# Tuning a nanobody against a head-tail adaptor protein

The target is a head-tail adaptor protein from Caulobacteraceae, or possibly one domain of it. The site is a patch of strands bordered by loops and a helix, and the binder is a nanobody, a single antibody domain with three variable loops, CDR1 to CDR3.

Target sequence: MTSARDLRELVTFEARREDANGDPLGPFEPVMDVWAKLVWLRGSETAVQQRLEGRQPVAIVVRSNRAARLITAAWRAVLTNDDDQVLNITSVSPARDRGFIEILAVMGGATG

Starting nanobody: EVQLVESGGGLVQAGGSLRLSCVASGITLDSSSTAWYRQPPGNERDWVATISRYFPFAADSVKGRFTVSRDNAKNTLYLQMNSLEPEDTATYYCWDFRNQIWGQGTLVTVSS

The predicted pose of the binder on its target:
Amino acid sequence: MTSARDLRELVTFEARREDANGDPLGPFEPVMDVWAKLVWLRGSETAVQQRLEGRQPVAIVVRSNRAARLITAAWRAVLTNDDDQVLNITSVSPARDRGFIEILAVMGGATG
Amino acid sequence: EVQLVESGGGLVQAGGSLRLSCVASGITLDSSSTAWYRQPPGNERDWVATISRYFPFAADSVKGRFTVSRDNAKNTLYLQMNSLEPEDTATYYCWDFRNQIWGQGTLVTVSS
């Protein structure tokens, strides 16, 4: 069960400008900082496969407040306290625990 | 060297309006995202609105009532607050994402 005490990482969520078709028109820019829990996914076969390809899957757990509802898979997350590491968001869903949102993301990737 | 100074807070009746200002020195606001946060008495600091170089973003709880804007010539961020409610009572803070700095805050009290 996730509690507010577990939200120890400060994560910056960024969005970018899009045209009418949803295609990007500019760079990502910060919108909000949110306290989060980072769960580094290691044990599933999918997670192991991604790490072998140089990608690190992570779950970002945040409170389900009105600000967090703006975050979509078109956004990204940045760990500004950890060398500005970029987490590319793949999905956003309600967490099992009421009052939290689970944001799945991937850090890193294959060369290129 | 970087400083953010908020002003415009005060006591207002429910349904009233206020305009908050955040004057920046040492940086140019149009080169970064700048945000308003608020901290209600006894509660955590909560995101209100952000203006990036291109777009405003606002929390659902204030959407349609609060408008964030920027005057680049005056290097000033504004928050126009309309239809104020008692739950909007808080200290309002300006935040600059690039330089990671807060202003000192300005208190808004909304009475019934």

Residues are numbered sequentially along each chain, without antibody conventions. All structures and binding changes here are computed predictions, not measurements.

At the start, the nanobody lies along target residues Glu29 to Asp33. Its Ser33, Tyr37, Trp47 and Thr50 hydrogen-bond to the backbone of that strand, while CDR2 gathers around target Glu29 and Arg17. Every substitution is in the nanobody, and each design is built on and compared with the baseline, the best design so far.

## Tyr54→Arg and Phe97→Leu

What happens when these two aromatic rings are replaced? Predicted affinity is lower. In the baseline, Tyr54 in CDR2 rests against target Arg17 and Glu29, and Phe97 in CDR3 covers target Thr12 and Pro30 through Asp33. The variant has no reliable placement, but arginine may be repelled by target Arg17, and leucine offers less surface.

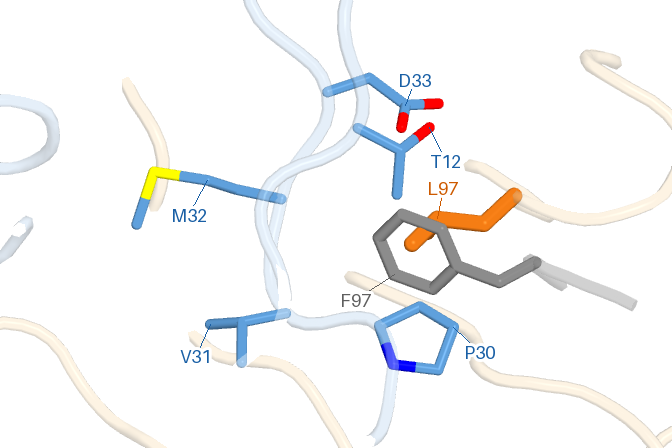
Phe97→Leu beside target Thr12 and Pro30 through Asp33, with the old side chain gray, the new one orange and target residues blue. Throughout, dashed lines are the polar contacts of just the one model drawn; the text goes by what most predictions agree on, which may be fewer bonds.

## Ser33→Ala, Tyr54→Asn and Phe55→Leu

How do three smaller side chains fare? By the model, this design is less likely to bind, and its position is uncertain. Ser33 in CDR1 hydrogen-bonds to the backbone of target Pro30, and alanine lacks its hydroxyl. Both CDR2 rings that lean on target Arg17 also go, so no one substitution can be blamed.

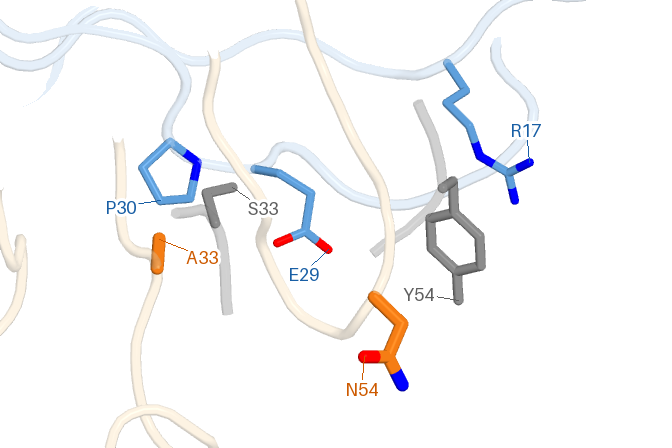
Ser33→Ala and Tyr54→Asn with target Arg17, Glu29 and Pro30.

## Ser52→Asn, Tyr54→Arg and Phe97→Leu

What if Ser52→Asn joins the first pair? Predicted affinity is far lower than the baseline's, with no dependable structure. The pair alone costs less, which implicates asparagine here. Ser52 in CDR2 sits against target Glu29, where a longer side chain may not fit.

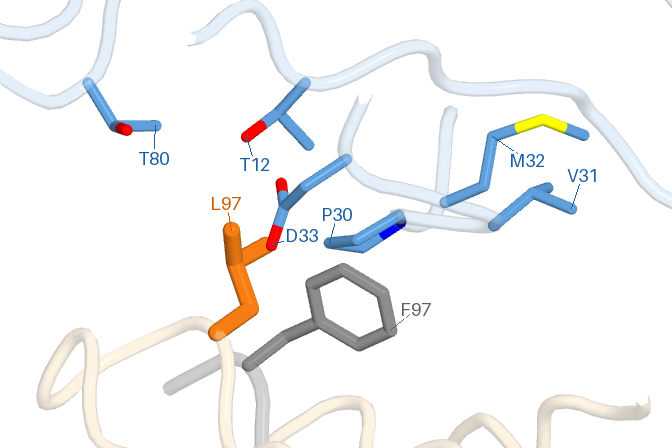
Phe97→Leu near target Thr12, Pro30 through Asp33, and Thr80.

## Ser52→Pro, Arg53→Leu and Phe57→Arg

How does CDR2 respond to these three substitutions? Binding becomes much less likely, by the model, and the complex is unresolved. Leucine cannot form Arg53's salt bridge with target Glu29, and arginine brings charge where Phe57 meets the nonpolar target Ala15 and Val31. Proline may also distort the loop.

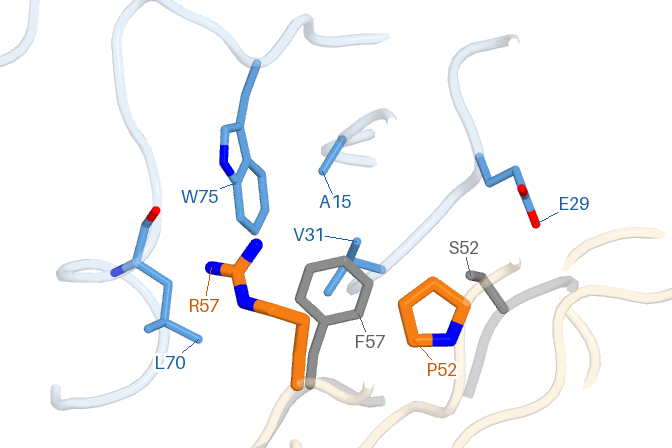
Phe57→Arg and Ser52→Pro laid onto the baseline's pose, near target Ala15, Glu29, Val31, Leu70 and Trp75.

## Ser52→Gly, Phe57→Met and Gln100→Lys

What comes of two flexible CDR2 residues and a CDR3 lysine? Predicted affinity is higher, and all three substitutions enter the baseline.

Gln100 only grazes target Thr80, whereas Lys100 packs against it, hydrogen-bonds to target Thr12 and forms a salt bridge with target Asp33. Met57 keeps target Val31 and trades Ala15 for Trp75. Gly52 hardly meets target Glu29, and Arg53 stops packing there, but Tyr54 gains a backbone hydrogen bond to it and Phe55 reaches target Ala15 and Arg16. Glycine may let the loop settle differently, though the credit cannot be divided.

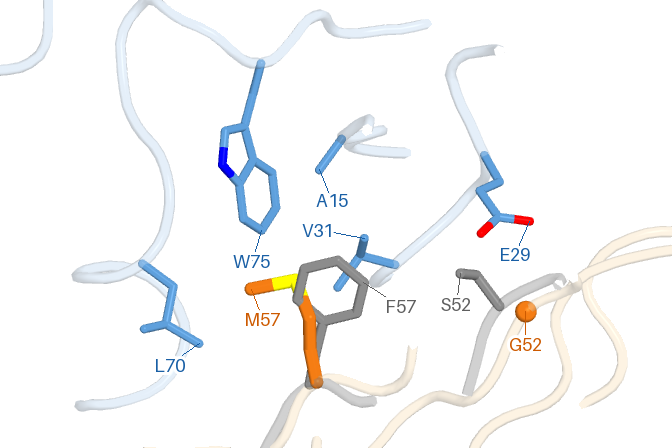
Phe57→Met and Ser52→Gly with target Ala15, Glu29, Val31, Leu70 and Trp75.

## Ser33→Asn and Lys100→Pro

What do an amide in CDR1 and a proline in CDR3 do? They leave predicted affinity much lower. Asn33 keeps serine's contacts with target Pro30 and adds a hydrogen bond to target Glu29. Pro100, however, loses the lysine's salt bridge and other steady contacts, and nanobody Trp95 leaves target Asp33. The CDR3 losses plausibly outweigh any gain.

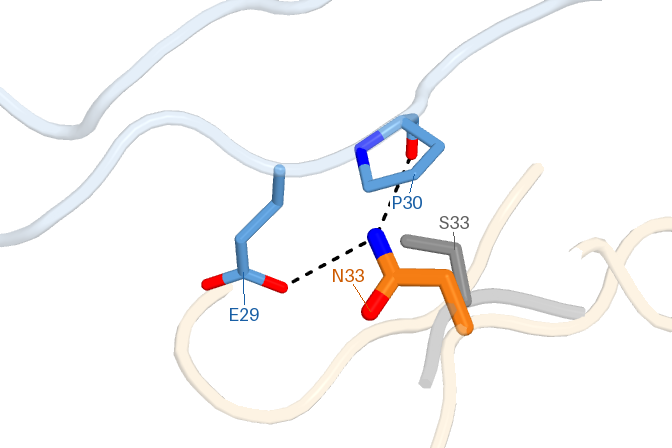
Ser33→Asn beside target Glu29 and Pro30.

## Ser33→Gln and Gly52→Lys

How do long polar side chains do at these positions? The model makes binding far less likely and gives no trustworthy placement. Ser33 lies against target Pro30 and Gly52 near target Glu29. Lysine could in principle pair with that glutamate, but either new side chain may be too long.

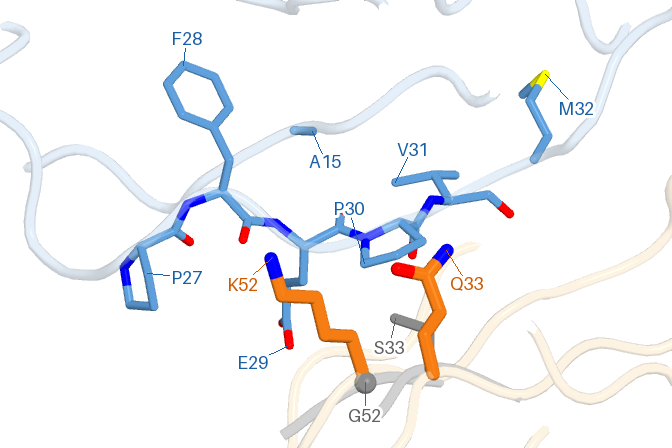
Ser33→Gln and Gly52→Lys laid onto the baseline's pose, near target Ala15 and Pro27 through Met32.

## Thr50→Tyr and Gly52→Val

What does extra bulk in CDR2 bring? A large drop in predicted affinity, and no settled structure. Thr50 packs against target Val31 and hydrogen-bonds to its backbone. Tyrosine holds its hydroxyl much farther out, probably too far for that bond, while valine may crowd target Glu29.

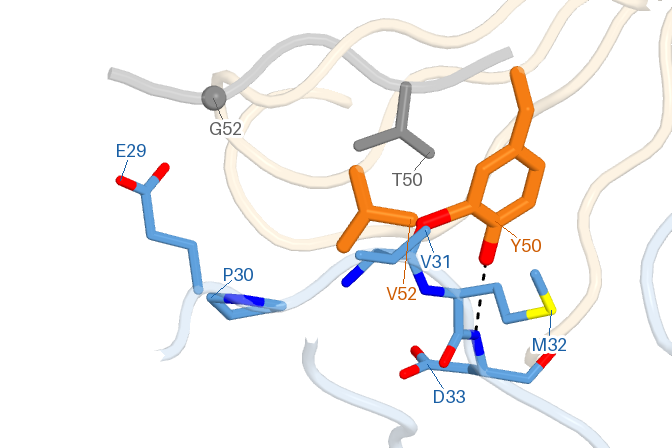
Thr50→Tyr and Gly52→Val along target Glu29 through Asp33.

## Gly52→Gln, Phe55→Asn and Met57→Ser

How does a more polar CDR2 compare? It is much less likely to bind, by the model, which cannot place it firmly. Phe55 spans target Ala15 through Arg17, Glu29 and Val31, and Met57 lies on target Val31 and Trp75. Short polar groups would probably cover these poorly, and position 52 grows too.

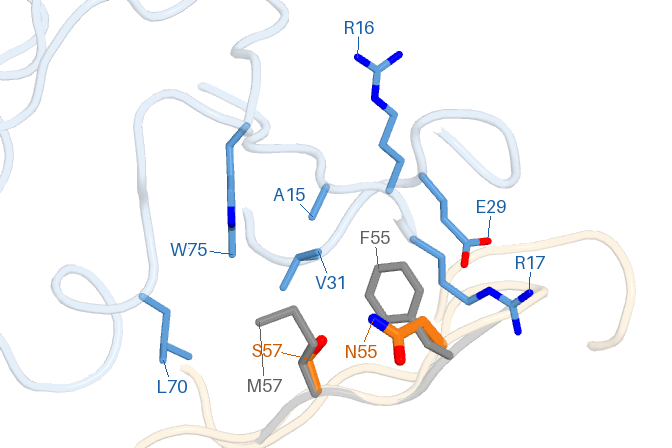
Phe55→Asn and Met57→Ser laid onto the baseline's pose, near target Ala15 through Arg17, Glu29, Val31 and Trp75.

## Ser33→Glu and Arg53→Gly

What follows from adding an acid and removing a base? Predicted affinity falls steeply, leaving the arrangement unclear. Glutamate replaces the serine bonded to target Pro30 and may be repelled by target Glu29. Arg53 now bonds to that Glu29 through its backbone, which glycine could also do, though perhaps in a looser loop.

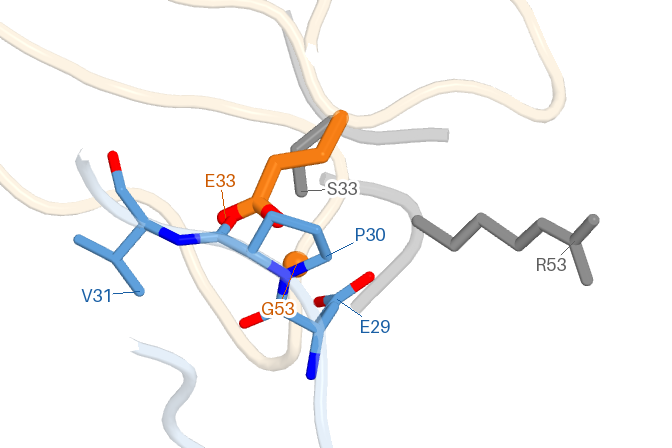
Ser33→Glu and Arg53→Gly laid onto the baseline's pose, beside target Glu29 through Val31.

## Thr50→Ser and Phe97→Tyr

Does one methyl fewer and one hydroxyl more matter? Predicted affinity comes out lower. Ser50 keeps threonine's contacts with target Val31, and Tyr97 adds a hydrogen bond to that residue's backbone but leaves target Met32. Phe55 loses its backbone bond to target Glu29, and Trp95 parts from target Asp33. The hydroxyl may shift the ring, though serine could also contribute.

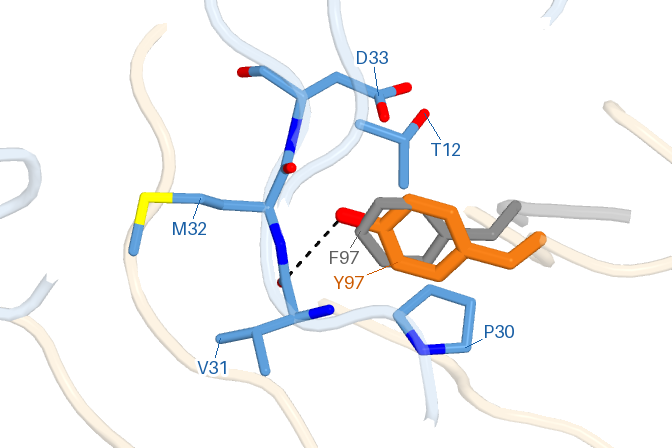
Phe97→Tyr with target Thr12 and Pro30 through Asp33.

## Thr50→Ile, Gly52→Leu and Phe97→Val

How do three branched hydrophobic residues fare? By the model, binding is far less likely, with no convincing complex. Isoleucine lacks the hydroxyl Thr50 offers to target Val31, leucine adds bulk near target Glu29, and valine probably cannot span Phe97's patch.

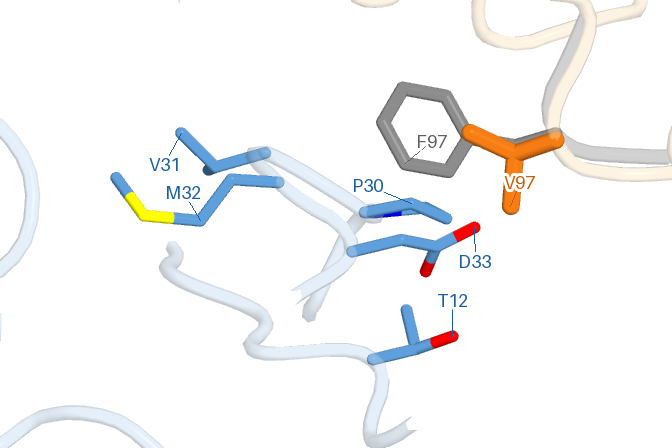
Phe97→Val laid onto the baseline's pose, over target Thr12 and Pro30 through Asp33.

## Phe55→Leu and Ala58→Pro

What do leucine and proline do in CDR2? This design is more likely to bind, by the model, and becomes the baseline.

Leu55 keeps the packing on target Ala15 through Arg17 and the backbone bond to target Glu29, but no longer packs on Glu29 or Val31. Ala58 brushes target Leu70, while Pro58 touches nothing steadily. Trp95 and Phe97 both let go of target Asp33. The contacts do not explain the gain; proline may stiffen the backbone in a useful shape, or leucine may fit more comfortably.

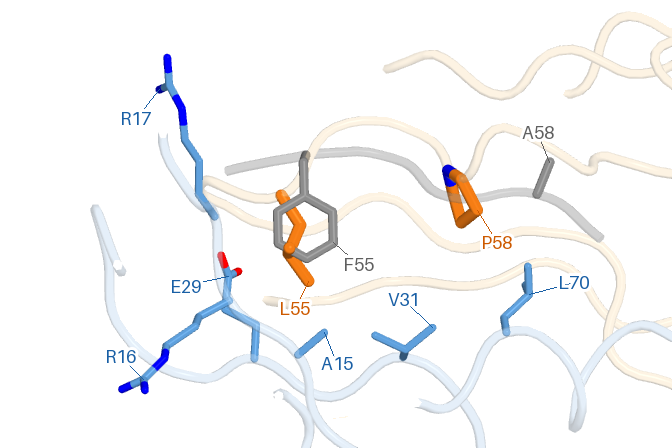
Phe55→Leu and Ala58→Pro near target Ala15 through Arg17, Glu29, Val31 and Leu70.

## Ser33→Leu and Phe97→Tyr

What if a hydroxyl leaves CDR1 and another appears in CDR3? Predicted affinity is much lower, and the placement is unreliable. Leucine cannot make serine's hydrogen bond to target Pro30, and tyrosine may again sit differently over target Val31 and Met32.

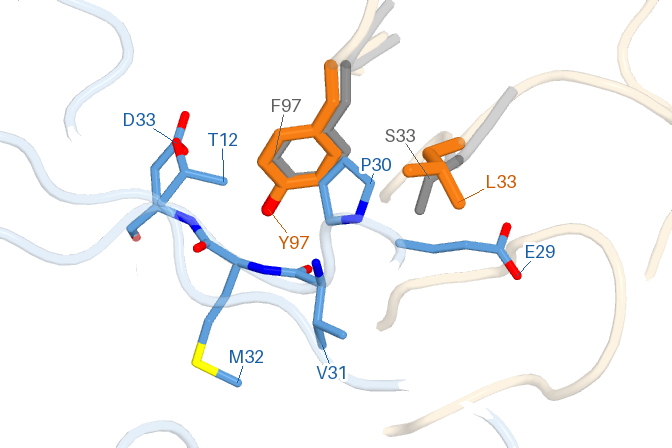
Phe97→Tyr and Ser33→Leu laid onto the baseline's pose, near target Thr12 and Glu29 through Asp33.

## Thr34→Ile and Arg53→Glu

How do a CDR1 isoleucine and a charge reversal in CDR2 play out? The model rates binding less likely. Position 34 makes no steady contact either way, and Glu53 keeps the backbone bond to target Glu29. Trp95 and Phe97 regain target Asp33, but Ser33 loses its bond to target Pro30. That loss, or the neighboring negative charges, may explain the result.

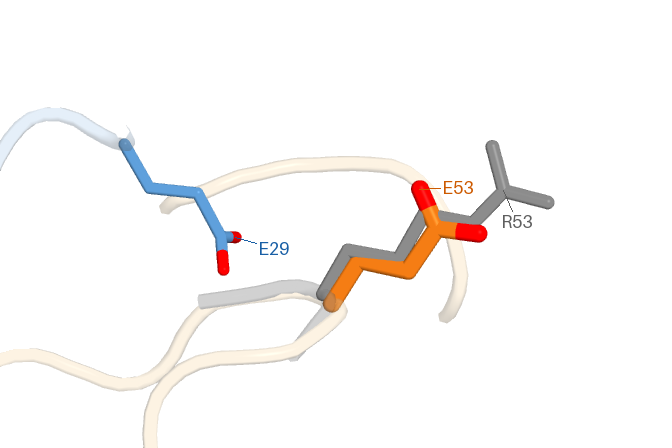
Arg53→Glu beside target Glu29.

## Asp30→Arg, Tyr54→Arg and Phe97→Leu

How does the first pair fare on this baseline, with a CDR1 arginine? Predicted affinity drops sharply, and no clear structure emerges. Nanobody Asp30 has no steady target contact to lose. Tyr54 now rests on target Pro27 and Glu29, and Phe97 on target Thr12 and Pro30 through Met32, so losing both rings is a plausible cause.

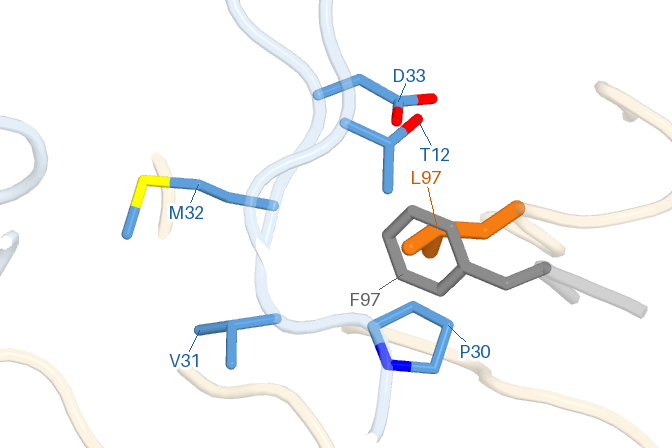
Phe97→Leu near target Thr12 and Pro30 through Asp33.

## Arg53→Glu, Tyr54→Arg and Phe97→Leu

And with Arg53→Glu accompanying that pair? By the model, this design is far less likely to bind. Glu53 and Arg54 keep the backbone bonds to target Glu29, but Glu53 puts a like charge close to it. Arg54 packs only on target Pro27, and Leu97 falls short of target Thr12. Trp95 regains target Asp33 and Lys100 regains target Thr80, apparently too little to offset repulsion and thinner packing.

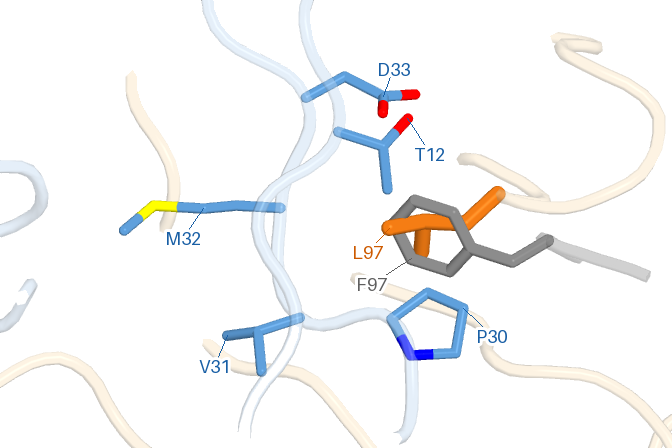
Phe97→Leu with target Thr12 and Pro30 through Asp33.

## Tyr54→Leu, Leu55→Ile and Phe97→Glu

What results from two aliphatic swaps and an acid in CDR3? Much lower predicted affinity, with the complex left uncertain. Glutamate would put charge against the nonpolar target Pro30 through Met32, near acidic Asp33. Leu54 lacks the ring that lies on target Pro27, and isoleucine's branching may alter the fit at target Ala15 through Arg17.

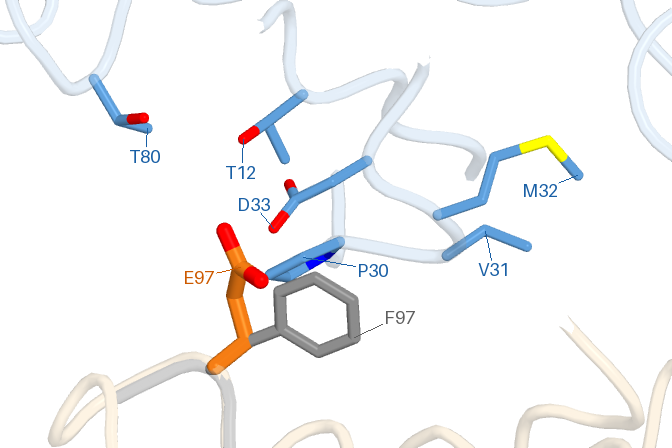
Phe97→Glu laid onto the baseline's pose, near target Thr12, Pro30 through Asp33, and Thr80.

## Gly52→Arg, Tyr54→Lys and Leu55→Phe

How does CDR2 take two positive charges and a restored phenylalanine? Binding is much less likely, by the model, and no placement is dependable. Phe55 is accommodated in earlier baselines, so bulk at 52 or the loss of Tyr54 seems the likelier cause. Target Glu29 is nearby, but opposite charge apparently does not compensate.

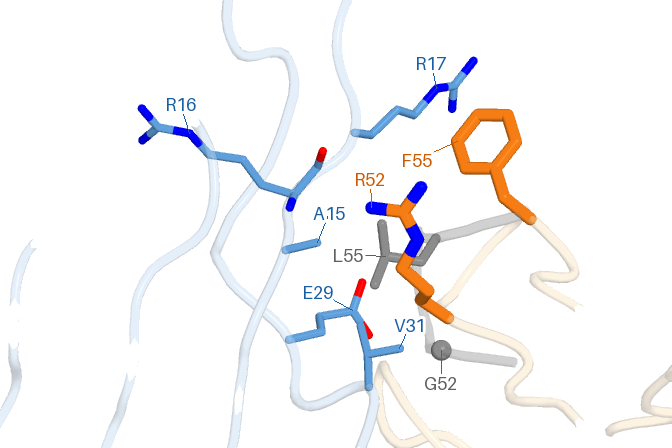
Gly52→Arg and Leu55→Phe laid onto the baseline's pose, near target Ala15 through Arg17, Glu29 and Val31.

## The resulting nanobody

The best design carries Ser52→Gly, Phe55→Leu, Phe57→Met, Ala58→Pro and Gln100→Lys. Its predicted affinity is far higher than the start's, and its modelled interface is moderately confident.

Final sequence: EVQLVESGGGLVQAGGSLRLSCVASGITLDSSSTAWYRQPPGNERDWVATIGRYLPMPADSVKGRFTVSRDNAKNTLYLQMNSLEPEDTATYYCWDFRNKIWGQGTLVTVSS

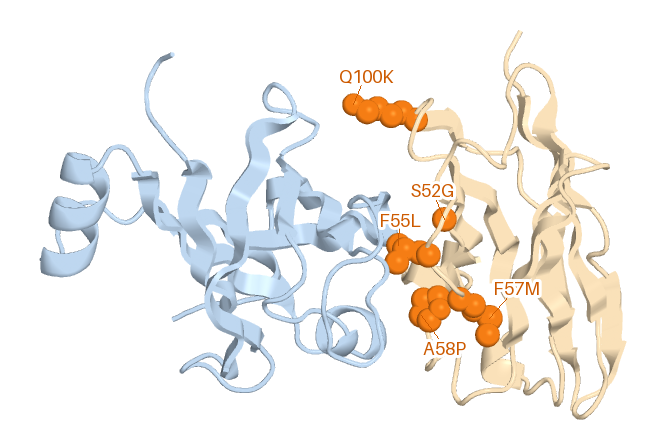
The whole final complex, with the target pale blue, the nanobody pale orange and side chains that differ from the start as orange spheres.

## What this target wants from a binder

The predictions favor a close fit along target Glu29 to Asp33. Nanobody Ser33, Thr50, Tyr37 and Trp47 hydrogen-bond to that strand's backbone, and the backbone of nanobody residues 53 to 55 bonds to target Glu29. Trp47 also reaches the target helix at Arg66, Ala67 and Leu70.

On the nanobody, they favor small hydroxyl side chains at 33 and 50, glycine at 52, and rings at Tyr54 and Phe97. Hydrophobic residues suit 55 and 57, with Leu55 covering target Ala15 through Arg17. Met57, Pro58 and Lys100 arrive in improved designs, but none is among the final interface's main contacts.

The predictions disfavor anything larger than serine at 52, bulk at 33 or 50, acids near target Glu29, and replacing Tyr54 or Phe97. Because every design combines substitutions, these preferences are inferred from patterns across designs.